Side-chain replacements in a minibinder against an Anaerolineae transcriptional repressor

The target is a transcriptional repressor from Anaerolineae, or possibly one domain of it.

Target sequence: MACEELFIRSLRRRGFRLTPQREIILSALHQVTGLVTVEEILTQVQMVSTAVDVSTVYRTLDLLQELGVVASVVGNDGQRRYELLHHHGPHIHLVCMSCGEVIGASLDAFRPFMTHVQEQHGFQVGIEQLSITGRCARCCAAGNERDILSARSDSTADLSPVEARGGQLGTNHGKGGS

The site combines nonpolar residues on the target's helices (F7, L11, L26, L64, L67) with a loop running from F16 to T19 and a strand and loop spanning L84 to H87. The binder has 74 residues in three helices.

Starting binder: GLTQEQRQQIKYELFEVLLGMLEGARAGKSQEQVEEDAARSFMRIVEKHGSENVTPENMKWMHKMFEKLLEANQ

Co-folded model of the target and the binder:
Amino acid sequence: MACEELFIRSLRRRGFRLTPQREIILSALHQVTGLVTVEEILTQVQMVSTAVDVSTVYRTLDLLQELGVVASVVGNDGQRRYELLHHHGPHIHLVCMSCGEVIGASLDAFRPFMTHVQEQHGFQVGIEQLSITGRCARCCAAGNERDILSARSDSTADLSPVEARGGQLGTNHGKGGS
Amino acid sequence: GLTQEQRQQIKYELFEVLLGMLEGARAGKSQEQVEEDAARSFMRIVEKHGSENVTPENMKWMHKMFEKLLEANQ
Repeated sequence: MACEELFIRSLRRRGFRLTPQREIILSALHQVTGLVTVEEILTQVQMVSTAVDVSTVYRTLDLLQELGVVASVVGNDGQRRYELLHHHGPHIHLVCMSCGEVIGASLDAFRPFMTHVQEQHGFQVGIEQLSITGRCARCCAAGNERDILSARSDSTADLSPVEARGGQLGTNHGKGGS
Repeated sequence: GLTQEQRQQIKYELFEVLLGMLEGARAGKSQEQVEEDAARSFMRIVEKHGSENVTPENMKWMHKMFEKLLEANQ
């Protein structure tokens, strides 16, 4: 039996109906790009229908996640965010714990790790739910700049005034700061 | 066989067929027109990926998708 015949027969058998609430949620989710909270989805949904409650949004997202068409990640603020997996397919989420940015990274670089884990432990990695915490490039650069400034400040403060009590031998005590 | 990413891509494309059917129904298309458009979209997926790559697993997943999403109407 051809695949398209099975597909159409399945649709006809089921009657192909959704509740209006699920249709509105799916439409809102399809319109959104990137990672969104349940509250953000609910706000969009409620522009169309105020009868949709948050529990229906959660249940629908849980169904879509179980089906593998929605991914989620917990941000640095502890809030779970969702995204519809688009044409790009699954990817790994990198969560910056400093600023909360979430970066989608290619799964290709992670494949050797997943293969290793399966070979060593027989463990199948659930890639659609995988996230890695760390610091993004911007926050790393800012921290390095801050560390440089802090080290310069500490070196000046620690070495100049306290131990030297009079040992700036230019000996003058206050080189006037400068 | 197919990689995990290729299987996921087919699943997402099948999910897009469902979204298109819902959109067509809201736009006032008859059930027959919605089904015909869906069959055409499904056949494009099969042609794109090869009929041998639309495995029983993808068909089983599609039935599960409809079952979970359509059960709320019952």

All structures and outcomes here are computed predictions, untested by experiment. Each step modifies the baseline, the best design so far, and is compared with it.

1. Does M21L+E67W help predicted binding, hurt it, or leave it alone? Result: it hurts, and the baseline stays. Binder M21, in helix 1, lies against target L11 and F16, while binder E67, in helix 3, forms a salt bridge with target R14. The variant cannot be placed reliably. Losing the charge pair and methionine's flexibility may both contribute.

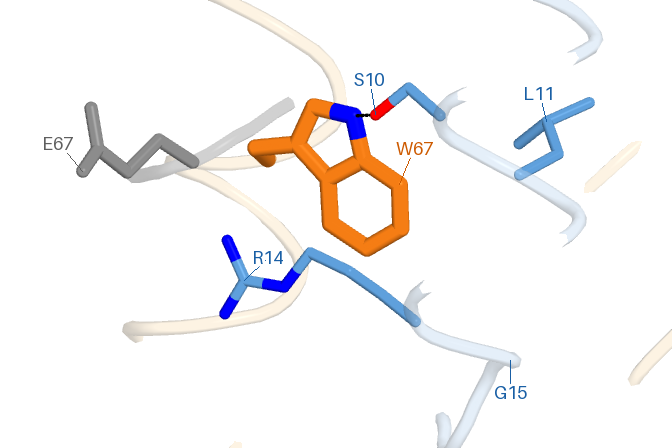
E67W near target S10, L11, R14 and G15, with the old side chain gray, the new one orange and target residues blue. In every panel, a dashed line is a polar contact in that particular model; some don't hold up in repeat predictions, and the text doesn't count them.

2. Is M43S+L69W expected to make the binder bind better? Result: no, predicted binding is far worse. In the baseline, M43 of helix 2 touches target E4, and L69 of helix 3 rests against target L64 and L67. No dependable complex emerges afterward. Tryptophan may be too bulky beside those leucines, though serine's shorter reach could also matter.

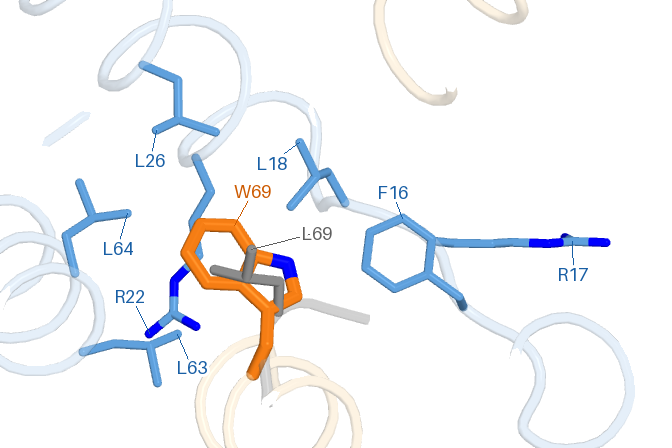
L69W with target F16, L18, R22, L26, L63 and L64.

3. Plainly, does L19T+L22R help or harm modelled binding? Result: it harms it greatly. These helix 1 leucines cover neighboring patches, L19 meeting target L26 and H30, and L22 meeting target L18 and E23. The variant's placement is uncertain. Threonine offers less nonpolar surface, and a long, charged arginine may fit poorly despite the nearby glutamate.

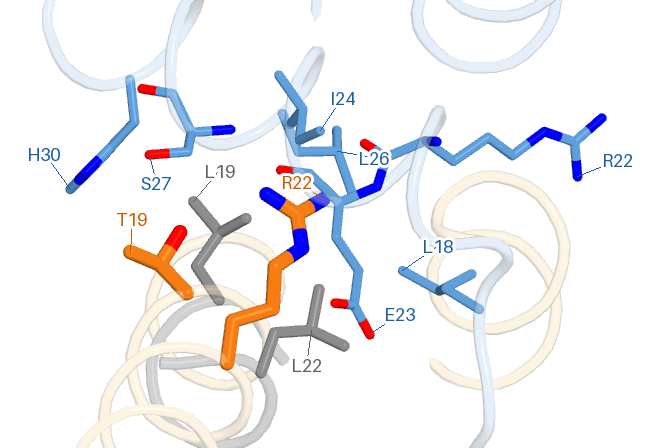
L19T+L22R laid onto the earlier design's pose, with target L18, E23, L26 and H30.

4. How does M21Y+E35F alter the predicted interaction? Result: it is greatly diminished. Binder M21 normally contacts target L11 and F16, and E35 of helix 2 pairs with target R12. With both replaced, no clear binding mode is found. Phenylalanine cannot keep the salt bridge, and tyrosine may crowd a space that methionine suits.

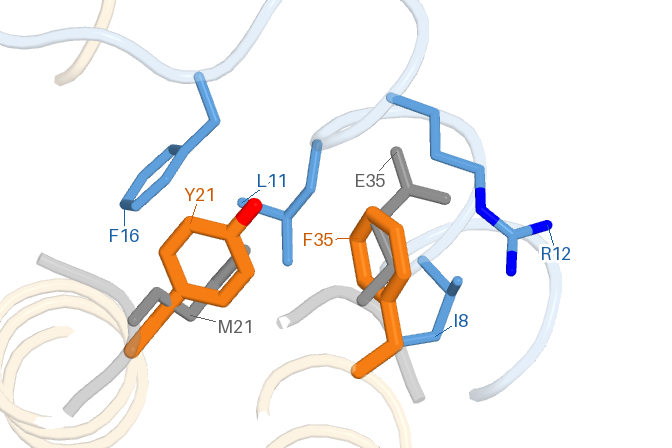
M21Y+E35F with target I8, L11, R12 and F16.

5. Is L69I+L70Y helpful, harmful or neutral for computed binding? Result: very harmful. On the baseline's helix 3, L69 meets target L64 and L67, and L70 meets target F16 and L18. The variant has no trustworthy pose. Both new side chains retain much nonpolar surface, which suggests a problem of shape or size at either position.

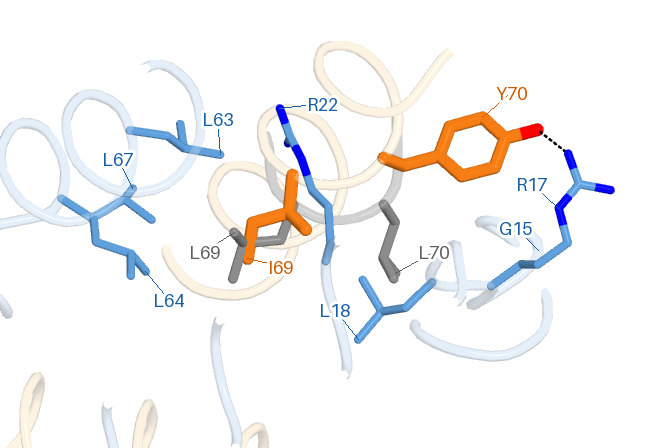
L69I+L70Y with target R17, L18, R22, L64 and L67.

6. Does G20A+R44K improve predicted binding? Result: no, it stays about the same, and the baseline is kept. Neither position 20 in helix 1 nor position 44 in helix 2 consistently touches the target, before or after. An added methyl group and an exchange of positive side chains appear tolerated there.

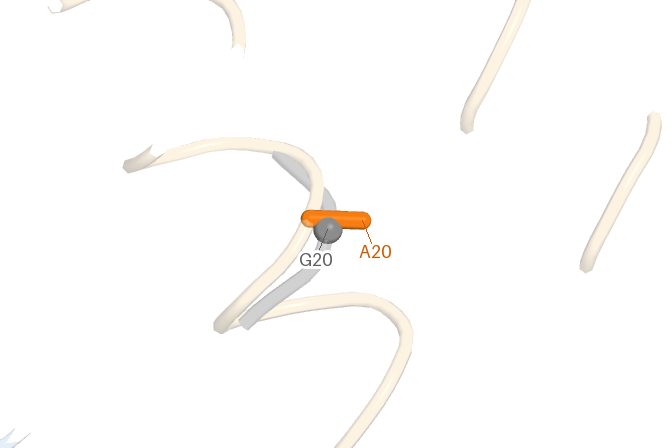
G20A, with no target residue close enough to be drawn.

7. Does Q4R+L18P help or harm expected binding? Result: it harms it severely. Binder Q4, early in helix 1, touches target I127, whereas binder L18 has no persistent target contact. The variant cannot be positioned with confidence. Proline lacks the backbone hydrogen that a helix uses for bonding and may disrupt helix 1, although Q4R cannot be excluded as a cause.

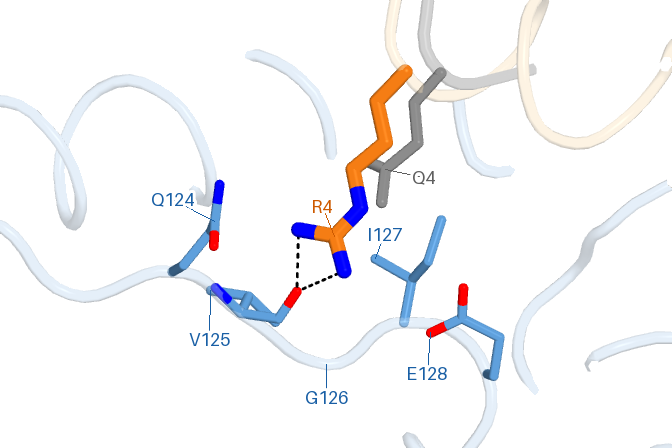
Q4R beside the target stretch from Q124 to E128.

8. What does Y12M+L22M do to the modelled interaction? Result: it leaves it essentially unaltered, and neither replacement is kept. In helix 1, M12 gives up tyrosine's hydrogen bond to target H86, keeps target L84 and L85, and reaches target V69. Binder M22 retains target L18 and E23 and adds L26. New nonpolar contact may offset the lost bond.

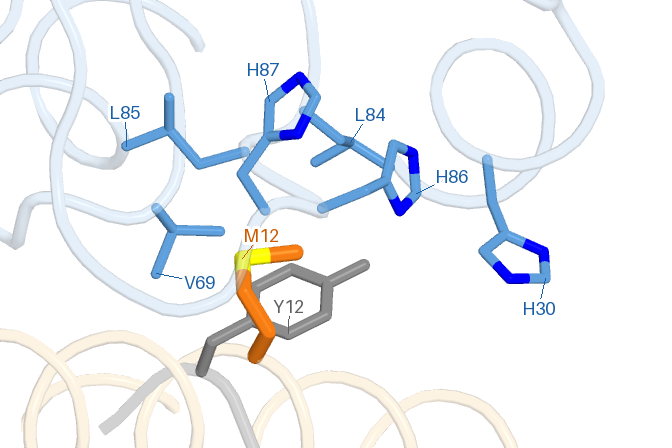
Y12M with target H30, V69 and L84 to H87.

9. How does Q9K+E13D rate for predicted binding: helpful, harmful or neutral? Result: helpful, and both enter the baseline. Neither helix 1 position previously held a steady contact. Now binder K9 lies along target H87, and binder D13 hydrogen-bonds to it, perhaps because the shorter acid positions its carboxylate well. Binder Y12 also reaches this histidine, and binder E71 gains a backbone hydrogen bond with target R17. Engaging H87 plausibly explains the gain, but neither replacement can take sole credit.

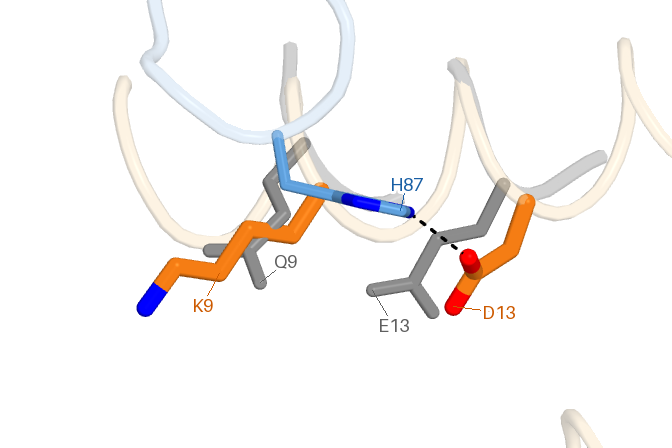
Q9K+E13D with target H87.

10. Should K9Q+E71P make the binder bind better? Result: no, predicted binding is worse. Binder Q9 trades lysine's contact with target H87 for a hydrogen bond to the backbone of target G89. In helix 3, E71 had a salt bridge and a backbone hydrogen bond with target R17, whereas proline only grazes target R14 and R17. Either loss could be responsible.

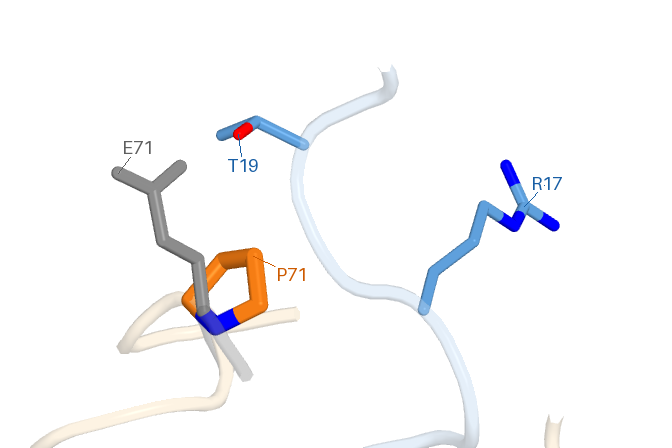
E71P with target R17 and T19.

11. Put simply, does F66N+L69M help or harm computed binding? Result: it harms it greatly. In helix 3, F66 sits against target F7 and L11, and L69 against target L63, L64 and L67. No reliable arrangement is found for the variant. Small, polar asparagine seems a poor substitute on this oily surface, and methionine may fit less well than leucine.

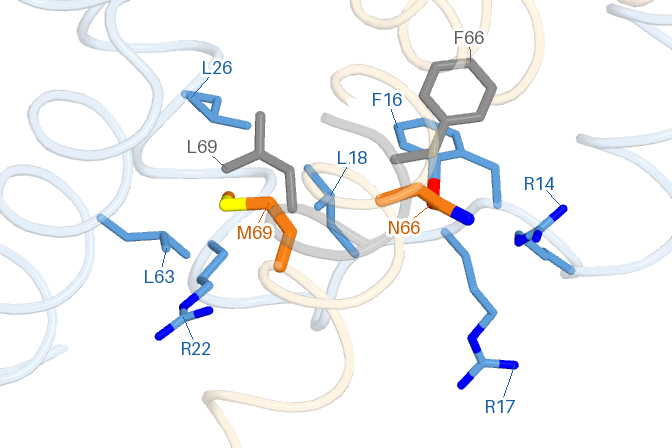
F66N+L69M with target R14, F16, L18, R22, L26 and L63.

12. How does L18I+E71L change the expected interaction? Result: it is sharply diminished. Binder L18 only brushes target L26, while binder E71 engages target R17 through both backbone and side chain. The variant's contacts are too uncertain to read. Leucine cannot form the salt bridge, and isoleucine, branched near the backbone, may suit helix 1 less well.

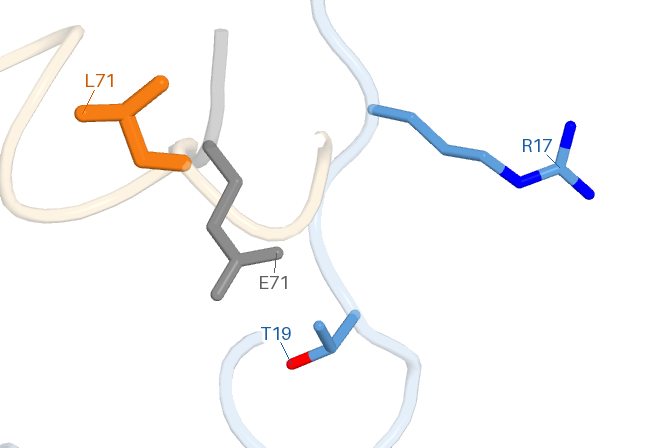
E71L with target R17 and T19.

13. Does L22N+A72V help, hurt or make no difference to predicted binding? Result: it helps greatly, and both are carried forward. In helix 3, A72 only skimmed target R14 and G15. The pose now shifts, and V72 settles against target L63 and L64 while its backbone hydrogen-bonds to target R22. Binder N22 keeps target L18 and E23 but leaves L26, which binder L19 contacts. Valine's larger nonpolar surface plausibly suits the leucine patch, though its effect cannot be separated from asparagine's.

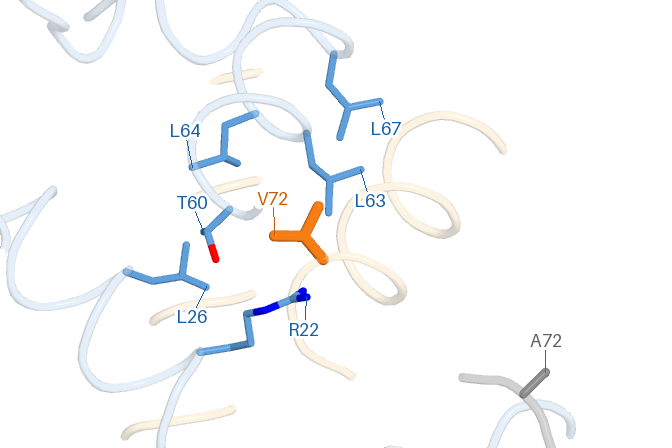
A72V, with the earlier binder laid onto the variant's pose, near target R22, L26, L63, L64 and L67.

14. Does L19I+H63M strengthen modelled binding? Result: yes, and both join the baseline. In helix 1, I19 meets target L26 and H30 just as leucine did. In helix 3, M63 keeps histidine's contact with target L6 but loses target F7. Elsewhere, binder E71 gains contact with target R14, and binder Y12 loses a hydrogen bond to target H30. These contacts do not clearly explain the improvement.

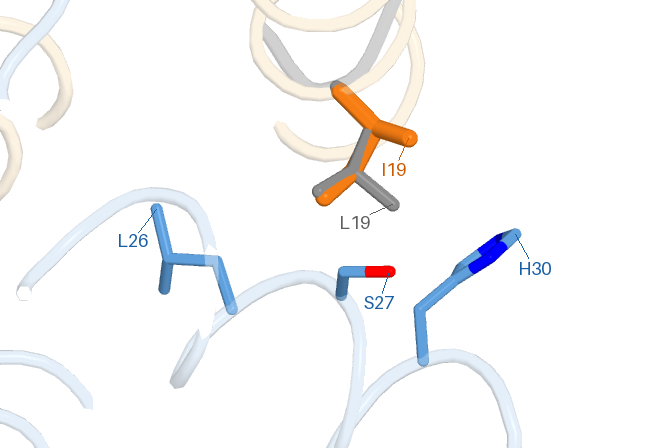
L19I with target L26, S27 and H30.

15. Is L18I+N73T a help or a harm to predicted binding? Result: a harm, so the baseline stands. Binder position 18 stays at the fringe of the interface. Near the end of helix 3, N73 hydrogen-bonds to the backbone of target R17. Threonine loses that bond and leans on target F16 and L18, while still bonding through its backbone to target T19. Binder A25 and Q31 also lose contacts with target F16, suggesting a poorer fit to this loop.

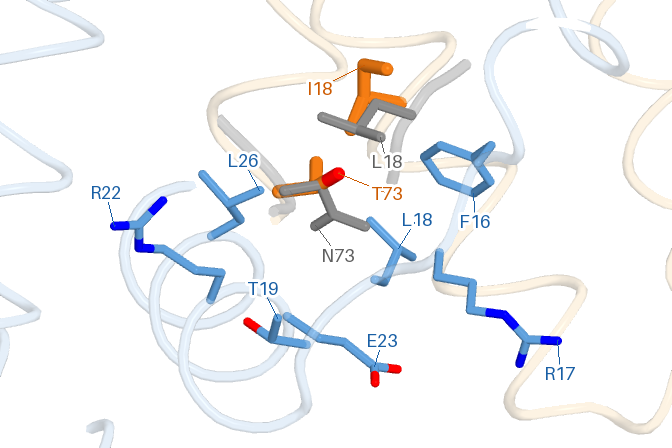
L18I+N73T with target F16 to T19, R22, E23 and L26.

16. How does K9S+F66I affect the computed interaction? Result: it is greatly diminished, and the pair is dropped. Binder S9 still touches target H87, and binder I66 still touches target F7, so the direct contacts explain little. Elsewhere, binder K11, Q31 and V72 lose contacts with target G68, F16 and L63, respectively. The smaller side chains may fill the interface less completely.

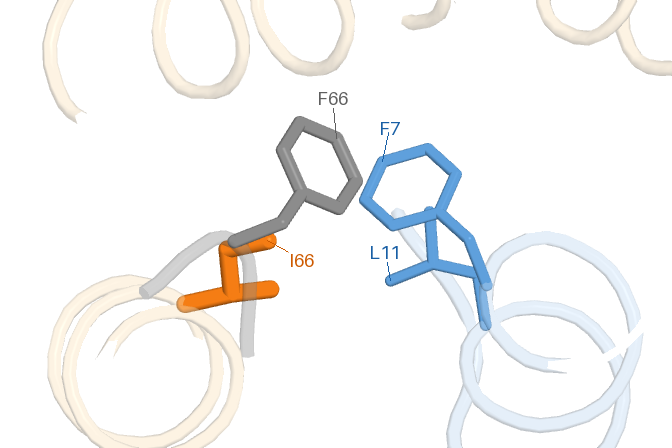
F66I with target F7 and L11.

The best design overall comes from step 14 and carries Q9K+E13D+L19I+L22N+H63M+A72V. It is predicted to bind far better than the start, with a confidently modelled interface.

Final binder: GLTQEQRQKIKYDLFEVLIGMNEGARAGKSQEQVEEDAARSFMRIVEKHGSENVTPENMKWMMKMFEKLLEVNQ

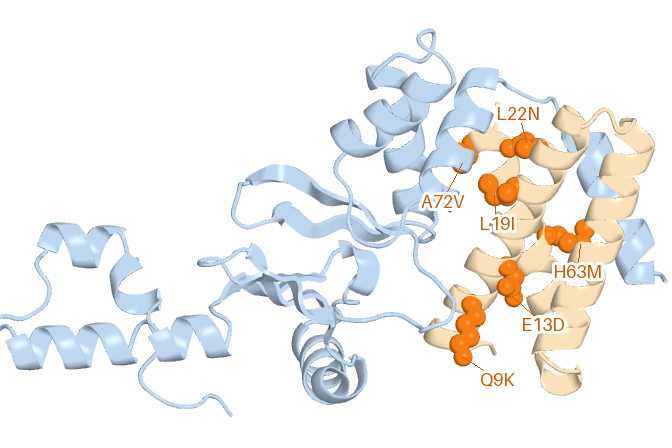
The whole final complex, with the target pale blue, the binder pale orange and side chains that differ from the start as orange spheres.

The predictions favor a binder that covers this target's nonpolar patches with well-fitted hydrophobic side chains. Binder F15 and I19 surround target L26, binder M21 meets target L11 and F16, and binder F42 and F66 flank target F7. Binder L69 and V72 together cover target L63, L64 and L67.

Around that core, they favor polar partners: binder K9, Y12 and D13 at target H86 and H87, acids at binder positions 35, 67 and 71 facing target R12, R13 and R14, and binder N73 bonding to the target's R17 to T19 loop. Binder position 22 accommodates leucine, methionine or asparagine.

Because every replacement came paired, the cautions are inferences. The predictions disfavor variants that put proline in the binder's helices, remove those acids, shrink K9 or F66, replace M21 or L69, or add bulky aromatics to the core. Even a conservative nonpolar exchange should not be assumed harmless.